Mutating a nanobody against a Planococcus molybdate metabolism regulator

The target is a molybdate metabolism regulator from Planococcus, possibly just one domain of it: MEKSLVCITAYSNKFWKIKAQGNVFIVLYGKIGSGGSVNTKEFPSEELCLKEAYKLIDSKLKKGYRESDQEEEWSSRFSQKLDNLK

The starting binder is a 122-residue nanobody (VHH): EVQLQASGGGFVQPGGSLRLSCAASGSGSSLRTVGWFRQAPGKEREFVSAIIAGSREISYYADSVKGRFTISRDNSKNTVYLQMNSLRAEDTATYYCAPNKNMNPNGGPDYWGQGTQVTVSS

Folding the sequences together gives this model.
């Protein structure tokens, strides 16, 4: 599972990205154009990892972030464009 | 504490390839989580790629290198590799590898080590 979010307003120019696979997720975030910061977290189960990942995504959406990328679907590594593959 | 050493840098033409290595001193399993970062002169250090061992290995890439770079892990050698293909002039930088705890912006410079220089020039 992978999601890319941005928050672009008159006062904000930020990105936030998450990828969850197995019992781990990784987050990359920061100002657009910067190298960003990385955070990773491991969980006792895949179910808890996904639950917490979606909780973070919902929190960001409520703060005014929106989706910025069409490639964050479940099989993003195997699909570069949905209309071209599977 | 674990210190990581990046190696394998060099001079390469645009479109060329290099493979970087990140090895730990000692035989621990501290290479479960490794991140690659790079810093060009006059720029801030930026994230390149990370690999995290777990029930299913996860790899992640900055957008600027996605599709060109591949991170991998060799458990038998306790080594992480960064295969860099289709290199461009903007990939010129000193490359560093770090464990998860040193990915914090407040991490000390000693945890980054000397890095390895990659220069992409015709």

The site is mostly beta strand. The binder's CDR2 lies along target K19 to I26, with I52 and I58 packing side chains and E57 and S59 making backbone hydrogen bonds. Framework F47 and Y60 cover target L28, and CDR3 reaches target V38 through M103. Binder R32, R56, D63 and K66 form salt bridges with target E42, E46, K17 and E2, respectively.

Every structure and outcome here is predicted from modeled complexes, and none is measured. Numbering runs sequentially along each chain, without an antibody scheme. Mutations are always in the binder, and each mutant is built on and compared with the current lead, initially the starting design.

The mutant I52->H/I58->V is predicted to bind worse. In the current lead, I52 rests on target V24, I26 and T40, while I58 covers target K19 to Q21 and V24. The mutant cannot be placed reliably, but a polar ring and a shorter side chain may suit this largely nonpolar surface less well.

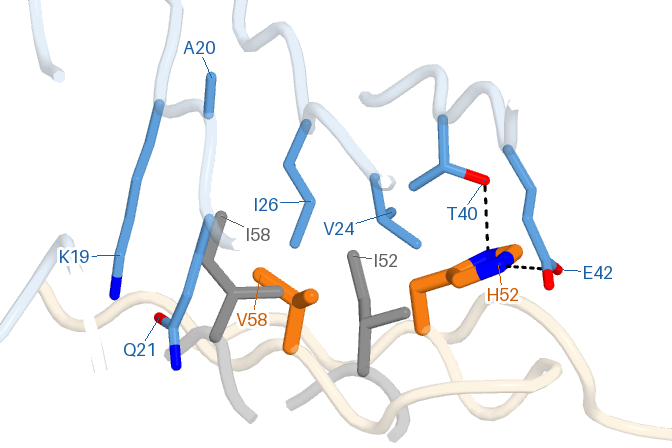
I52->H and I58->V near target K19, V24, I26 and T40, with old side chains gray, new ones orange and target residues blue. Dashes in these pictures mark polar contacts in a single prediction; the text counts only contacts that most of the models share.

S55->T/N100->L outperforms in silico and becomes the current lead. S55 only grazes target G22 and N23, whereas T55 packs against N23 and hydrogen-bonds with it and with target E46. Threonine keeps the hydroxyl and adds a methyl, which may steady its orientation. In CDR3, L100 settles onto target T40, which asparagine hardly reaches. Either mutation could account for the gain.

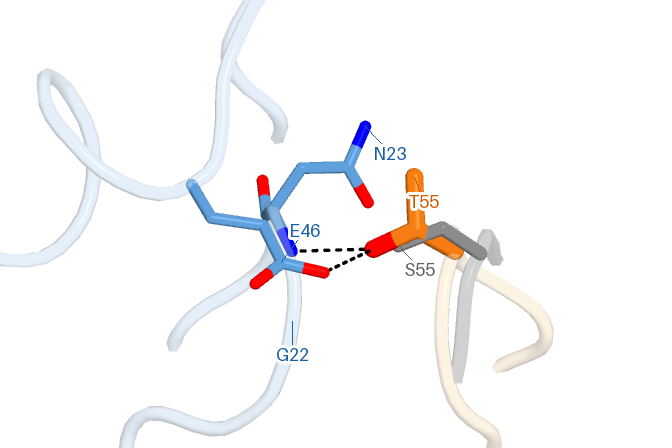
S55->T beside target G22, N23 and E46.

T55->R/I58->V is expected to hurt badly. No trustworthy complex emerges, so the new contacts are unknown. Arginine might seem a good partner for target E46, but it is far longer than threonine and probably cannot reproduce the close hydrogen bonds to target N23. Valine also offers less surface to target K19 to Q21.

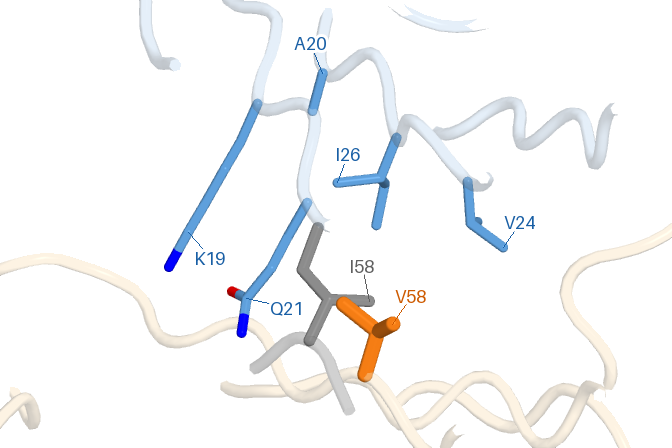
I58->V with target K19, A20, Q21, V24 and I26.

R56->H/E57->I is inferior by the score, and its placement is uncertain. In the current lead, R56 only brushes target Q21, G22 and E46, and E57 bonds to target Q21 through its backbone, which isoleucine could also do. These contacts do not explain the decline.

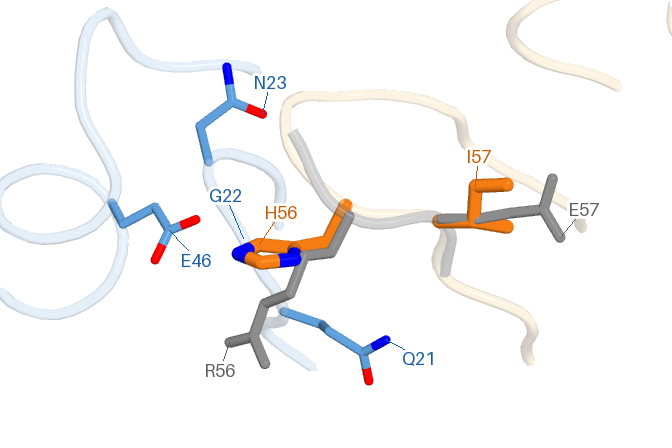
R56->H and E57->I laid onto the earlier design's pose, near target Q21, G22 and E46.

A50->P/G54->S/E57->Q is predicted to bind far worse, with no dependable binding geometry. A50 lies just within reach of target I26, and G54 of target N23 and V24, so little side-chain contact is at stake. Proline removes a backbone NH and losing glycine restricts a turn, so a distorted CDR2 is one possible cause.

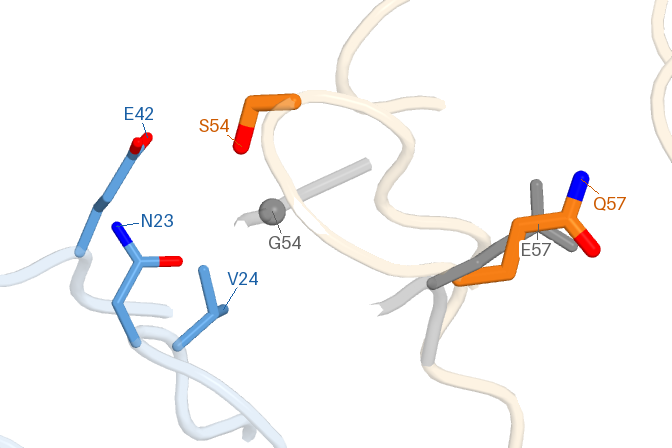
G54->S and E57->Q laid onto the earlier design's pose, near target N23, V24 and E42.

T55->W/R56->K underperforms by a wide margin in silico. The model cannot settle on an arrangement for the pair of proteins. Lysine preserves the charge at 56, but tryptophan replaces the small hydroxyl-bearing residue next to target N23 and E46 with a large ring, which may not fit.

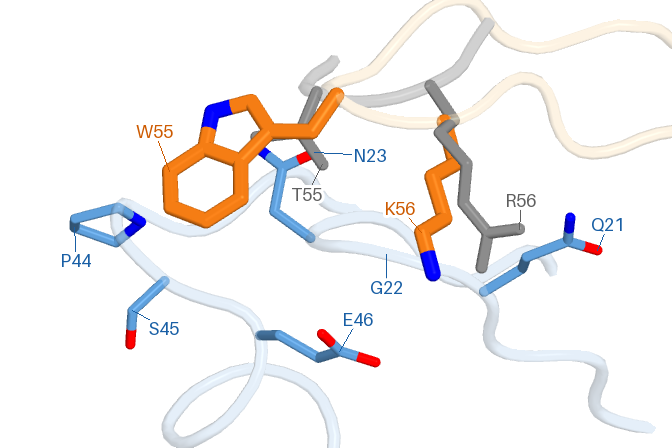
T55->W and R56->K near target Q21, G22, N23 and E46.

G28->T/I52->A/I58->L is superior by the score and takes over as the current lead. L58 keeps the packing on target K19, A20 and Q21 and adds target I26, while A52 withdraws to light contact with target V24 and I26. Shrinking one side chain may let the other sit better. Position 28 makes no lasting contact either way. In the framework, binder E44 now engages target S34 and G35, and F47 gains a backbone hydrogen bond to G35, although L100 loses its packing on target T40.

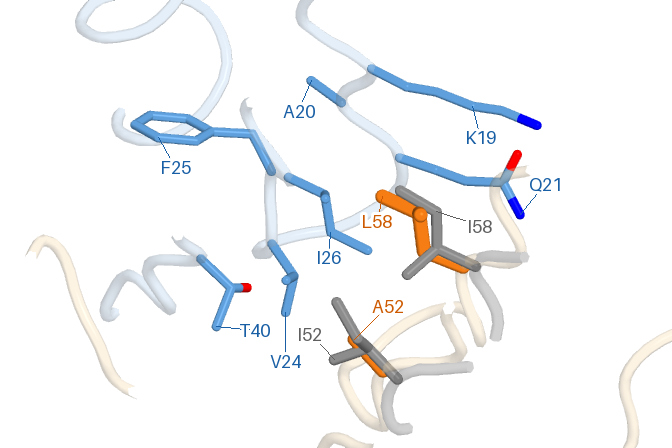
I52->A and I58->L over target K19 to Q21, V24, I26 and T40.

N102->Q/N104->D is predicted to bind better, so both mutations are carried forward in the current lead. Position 104 trades a backbone hydrogen bond to target N39 for a salt bridge with target K41, a natural partner for a carboxylate. Q102, like the asparagine before it, only skims the surface. Binder L100 now packs on target I26 and T40, and M103 on target V27, suggesting that CDR3 seats more closely as a whole.

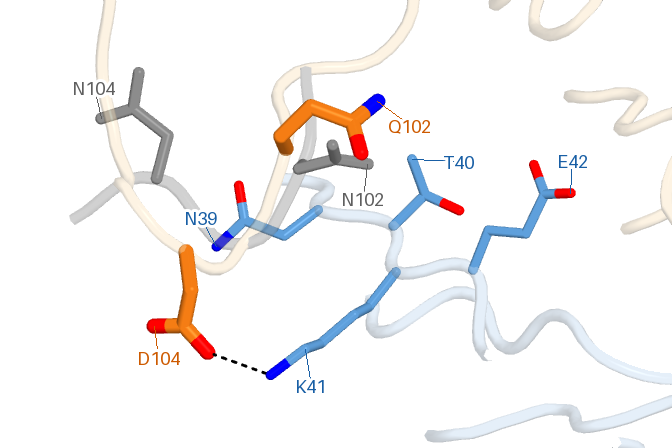
N102->Q and N104->D alongside target N39, T40, K41 and E42.

K101->D/N106->D/G108->P is expected to hurt severely and yields no credible complex. Of the three original residues, only K101 holds the target, through a backbone-to-backbone hydrogen bond with T40. Two new negative charges and a proline could change the CDR3 shape that presents this backbone.

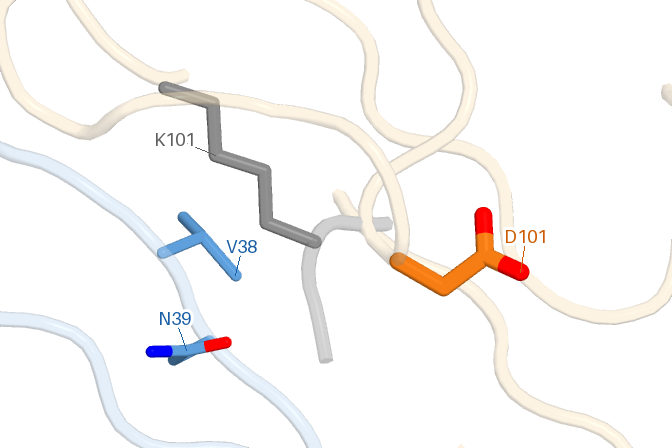
K101->D near target V38 and N39.

T55->S/R56->S/K101->Q is far inferior by the score. S55 keeps its backbone-mediated bonds and packing with target N23 but lets go of target E46. S56 no longer packs on target Q21 and G22, and Q101 loses the backbone bond to target T40. Packing shifts elsewhere too, with binder L58 and M103 picking up target V24 and V38, but these gains evidently do not compensate.

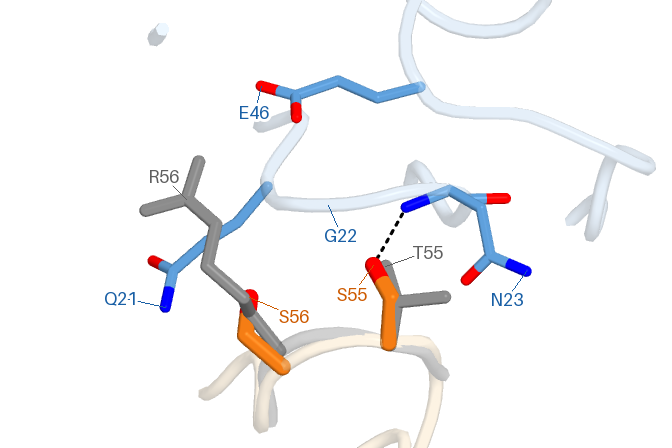
T55->S and R56->S beside target Q21, G22, N23 and E46.

G54->R/R56->L/S59->L is predicted to bind much worse, and its position on the target is unresolved. The mutations put a long side chain close to target N23 and V24, remove the arginine lying on target Q21 and G22, and enlarge the residue whose backbone bonds to target K19. Any of them could unsettle CDR2.

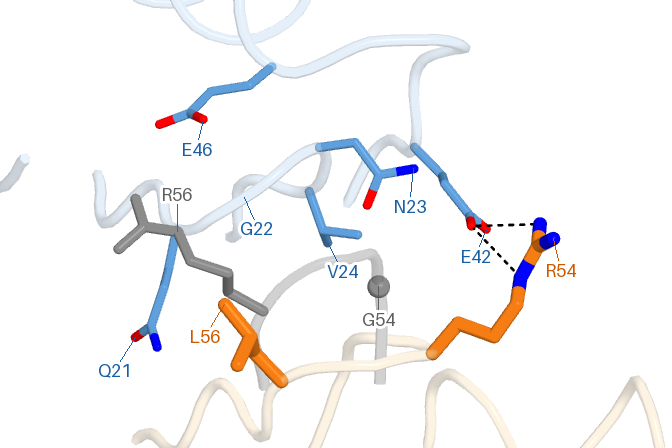
G54->R and R56->L near target Q21 to V24, E42 and E46.

L58->P/D104->T falls far behind in silico. P58 packs on target Q21 and V24 but gives up K19, A20 and I26, and neighboring binder E57 loses its backbone bond to target Q21. This is consistent with proline disturbing an extended stretch of backbone. T104 and M103 make backbone bonds to target N39, but the salt bridge with target K41 is gone.

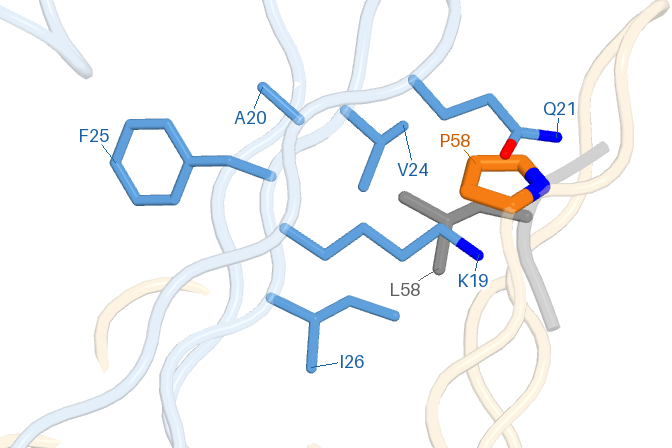
L58->P against target K19 to Q21, V24 and I26.

With L58->G/D104->G, predicted binding is much worse, and no convincing complex forms. Glycine removes both the leucine covering target K19 to Q21 and I26 and the carboxylate paired with target K41. It also loosens the backbone, which may add to the cost.

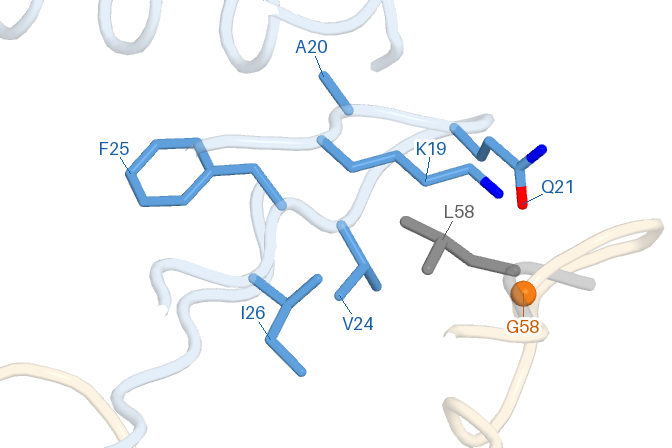
L58->G with target K19 to Q21, V24 and I26.

G54->Q/M103->N is expected to hurt greatly. M103 spreads across target F25, V27, N39 and L56, a mostly hydrophobic patch suited to its long, flexible side chain. The shorter, polar N103 retains only the backbone bond to target T40. Q54 gains a hydrogen bond to target E42, but binder T55 loses part of its hold on target N23. Both loops therefore give something up, though the lost methionine packing is the most obvious suspect.

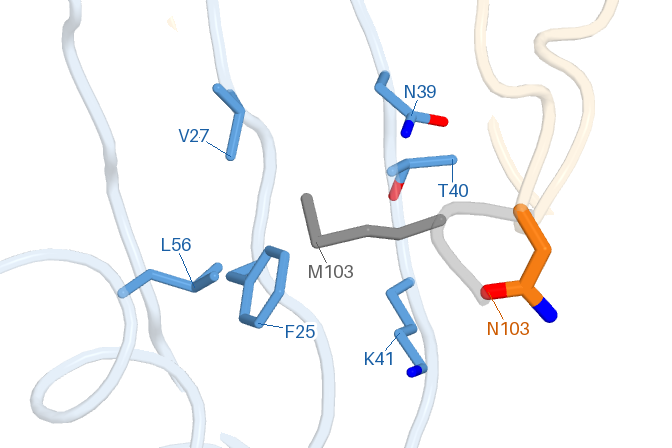
M103->N among target F25, V27, N39, T40 and L56.

T33->V/R56->L/L58->K scores as markedly inferior, without a reliable placement. T33 has only marginal contact with target T40, whereas R56 and L58 both pack around target Q21. Lysine at 58 would bring a positive charge next to target K19 and nonpolar I26, a plausible mismatch.

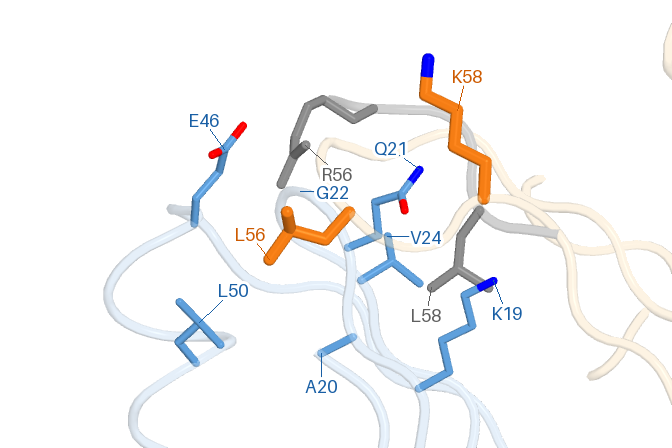
R56->L and L58->K laid onto the earlier design's pose, near target K19 to G22, V24 and E46.

L58->I/L100->N/G107->S is predicted to bind far worse. I58 keeps all of leucine's partners and adds target V24, and position 107 stays off the target. The visible losses are in CDR3, where L100 packs on target I26, V38 and T40 but N100 scarcely reaches the latter two. Binder K101 also loses its backbone bond to target T40, and M103 leaves target F25 and V27. Leucine at 100 may thus help position the rest of the loop.

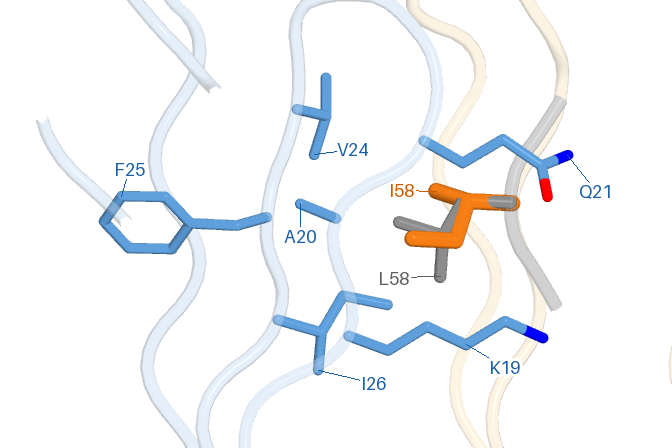
L58->I over target K19 to Q21, V24 and I26.

S29->F/D104->N/G107->R underperforms in silico. Positions 29 and 107 have no stable target contact before or after. Asparagine is about the size of aspartate but uncharged, and N104 loses the salt bridge with target K41 without finding another partner. Binder K101 and M103 also lose contacts with target T40 and F25, respectively, which suggests that the charge pair helps hold CDR3 down.

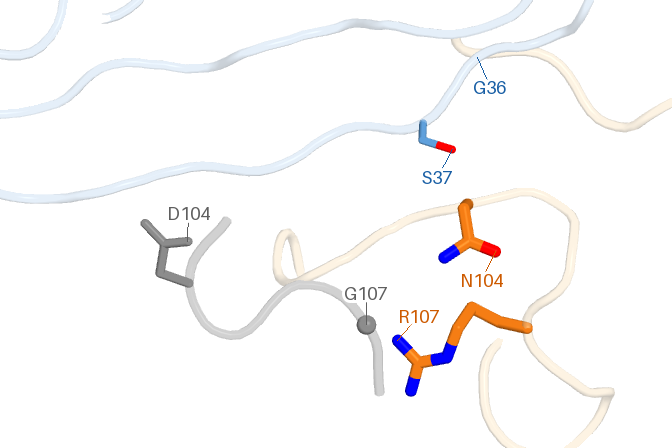
D104->N and G107->R near target G36 and S37, with the old binder laid onto the new pose.

R32->Y/L58->F is expected to hurt. Tyrosine cannot replace the salt bridge from R32 to target E42 and makes no persistent contact. F58 still covers target K19, Q21 and I26, exchanging A20 for V24. Binder F47 and K101 lose their backbone bonds to target G35 and T40, so the missing charge, the bulkier ring or both may shift the binder.

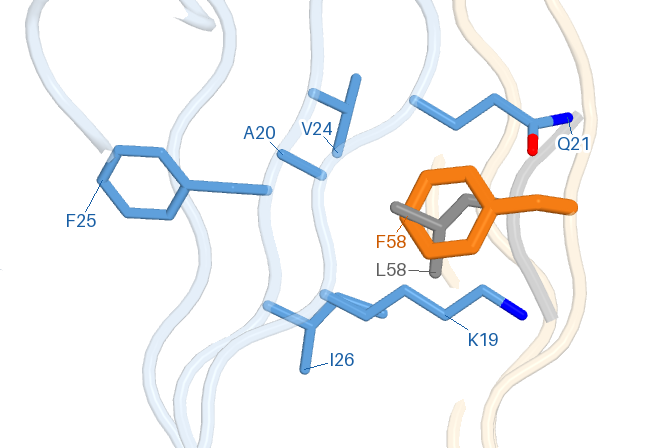
L58->F against target K19 to Q21, V24 and I26.

R56->S/S59->Y is predicted to bind much worse. S56 hydrogen-bonds to target Q21 in place of arginine's packing on Q21 and G22, and Y59 keeps the backbone bond to target K19. However, binder E57 loses its backbone bond to target Q21, and M103 slips off target V27 and L56. The local changes do not readily explain that distant loss in CDR3.

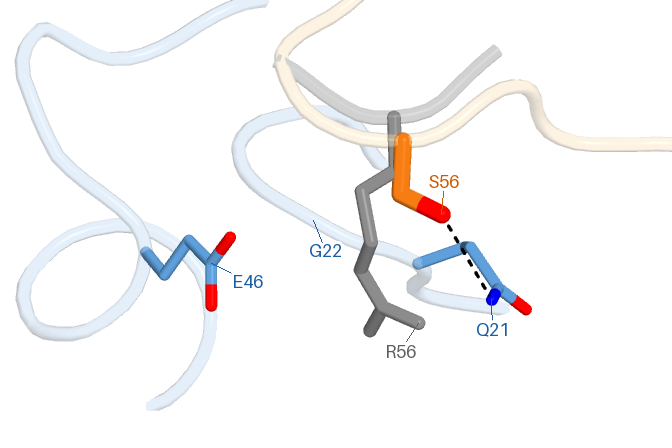
R56->S beside target Q21, G22 and E46.

The best design overall is the lead established by N102->Q/N104->D: EVQLQASGGGFVQPGGSLRLSCAASGSTSSLRTVGWFRQAPGKEREFVSAIAAGTRELSYYADSVKGRFTISRDNSKNTVYLQMNSLRAEDTATYYCAPLKQMDPNGGPDYWGQGTQVTVSS

It carries G28->T/I52->A/S55->T/I58->L/N100->L/N102->Q/N104->D and is predicted to bind far better than the start, with a confidently modeled interface. Every mutation arrives with others, so the individual roles remain inferences.

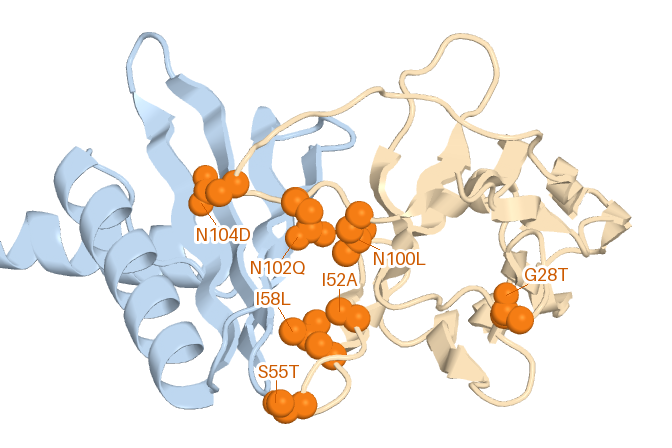
The whole final complex, with the target pale blue, the binder pale orange and side chains that differ from the start as orange spheres.

The predictions favor a binder that combines hydrophobic packing with backbone hydrogen bonds along the target's strands. In CDR3, that means leucine at 100 over target I26, V38 and T40, and methionine at 103 on target F25, V27 and L56, with the backbones of 101 and 103 bonded to target T40. In CDR2, it means a medium aliphatic residue at 58, here leucine alongside a small alanine at 52, between backbone bonds from 57 and 59 to target Q21 and K19. Threonine at 55 suits target N23 and E46, and framework F47 and Y60 cover target L28. Around the edge, the favored charges are R32 against target E42, D63 against target K17 and D104 against target K41.

The changes to avoid, judging from the mutants that carry them, are bulky residues at 55, short polar residues at 100 or 103, glycine, proline or lysine at 58, and loss of the charge at 32 or 104. Every mutant replacing G54 or R56 is also predicted to bind worse, so both are best kept, even though their direct contacts are modest.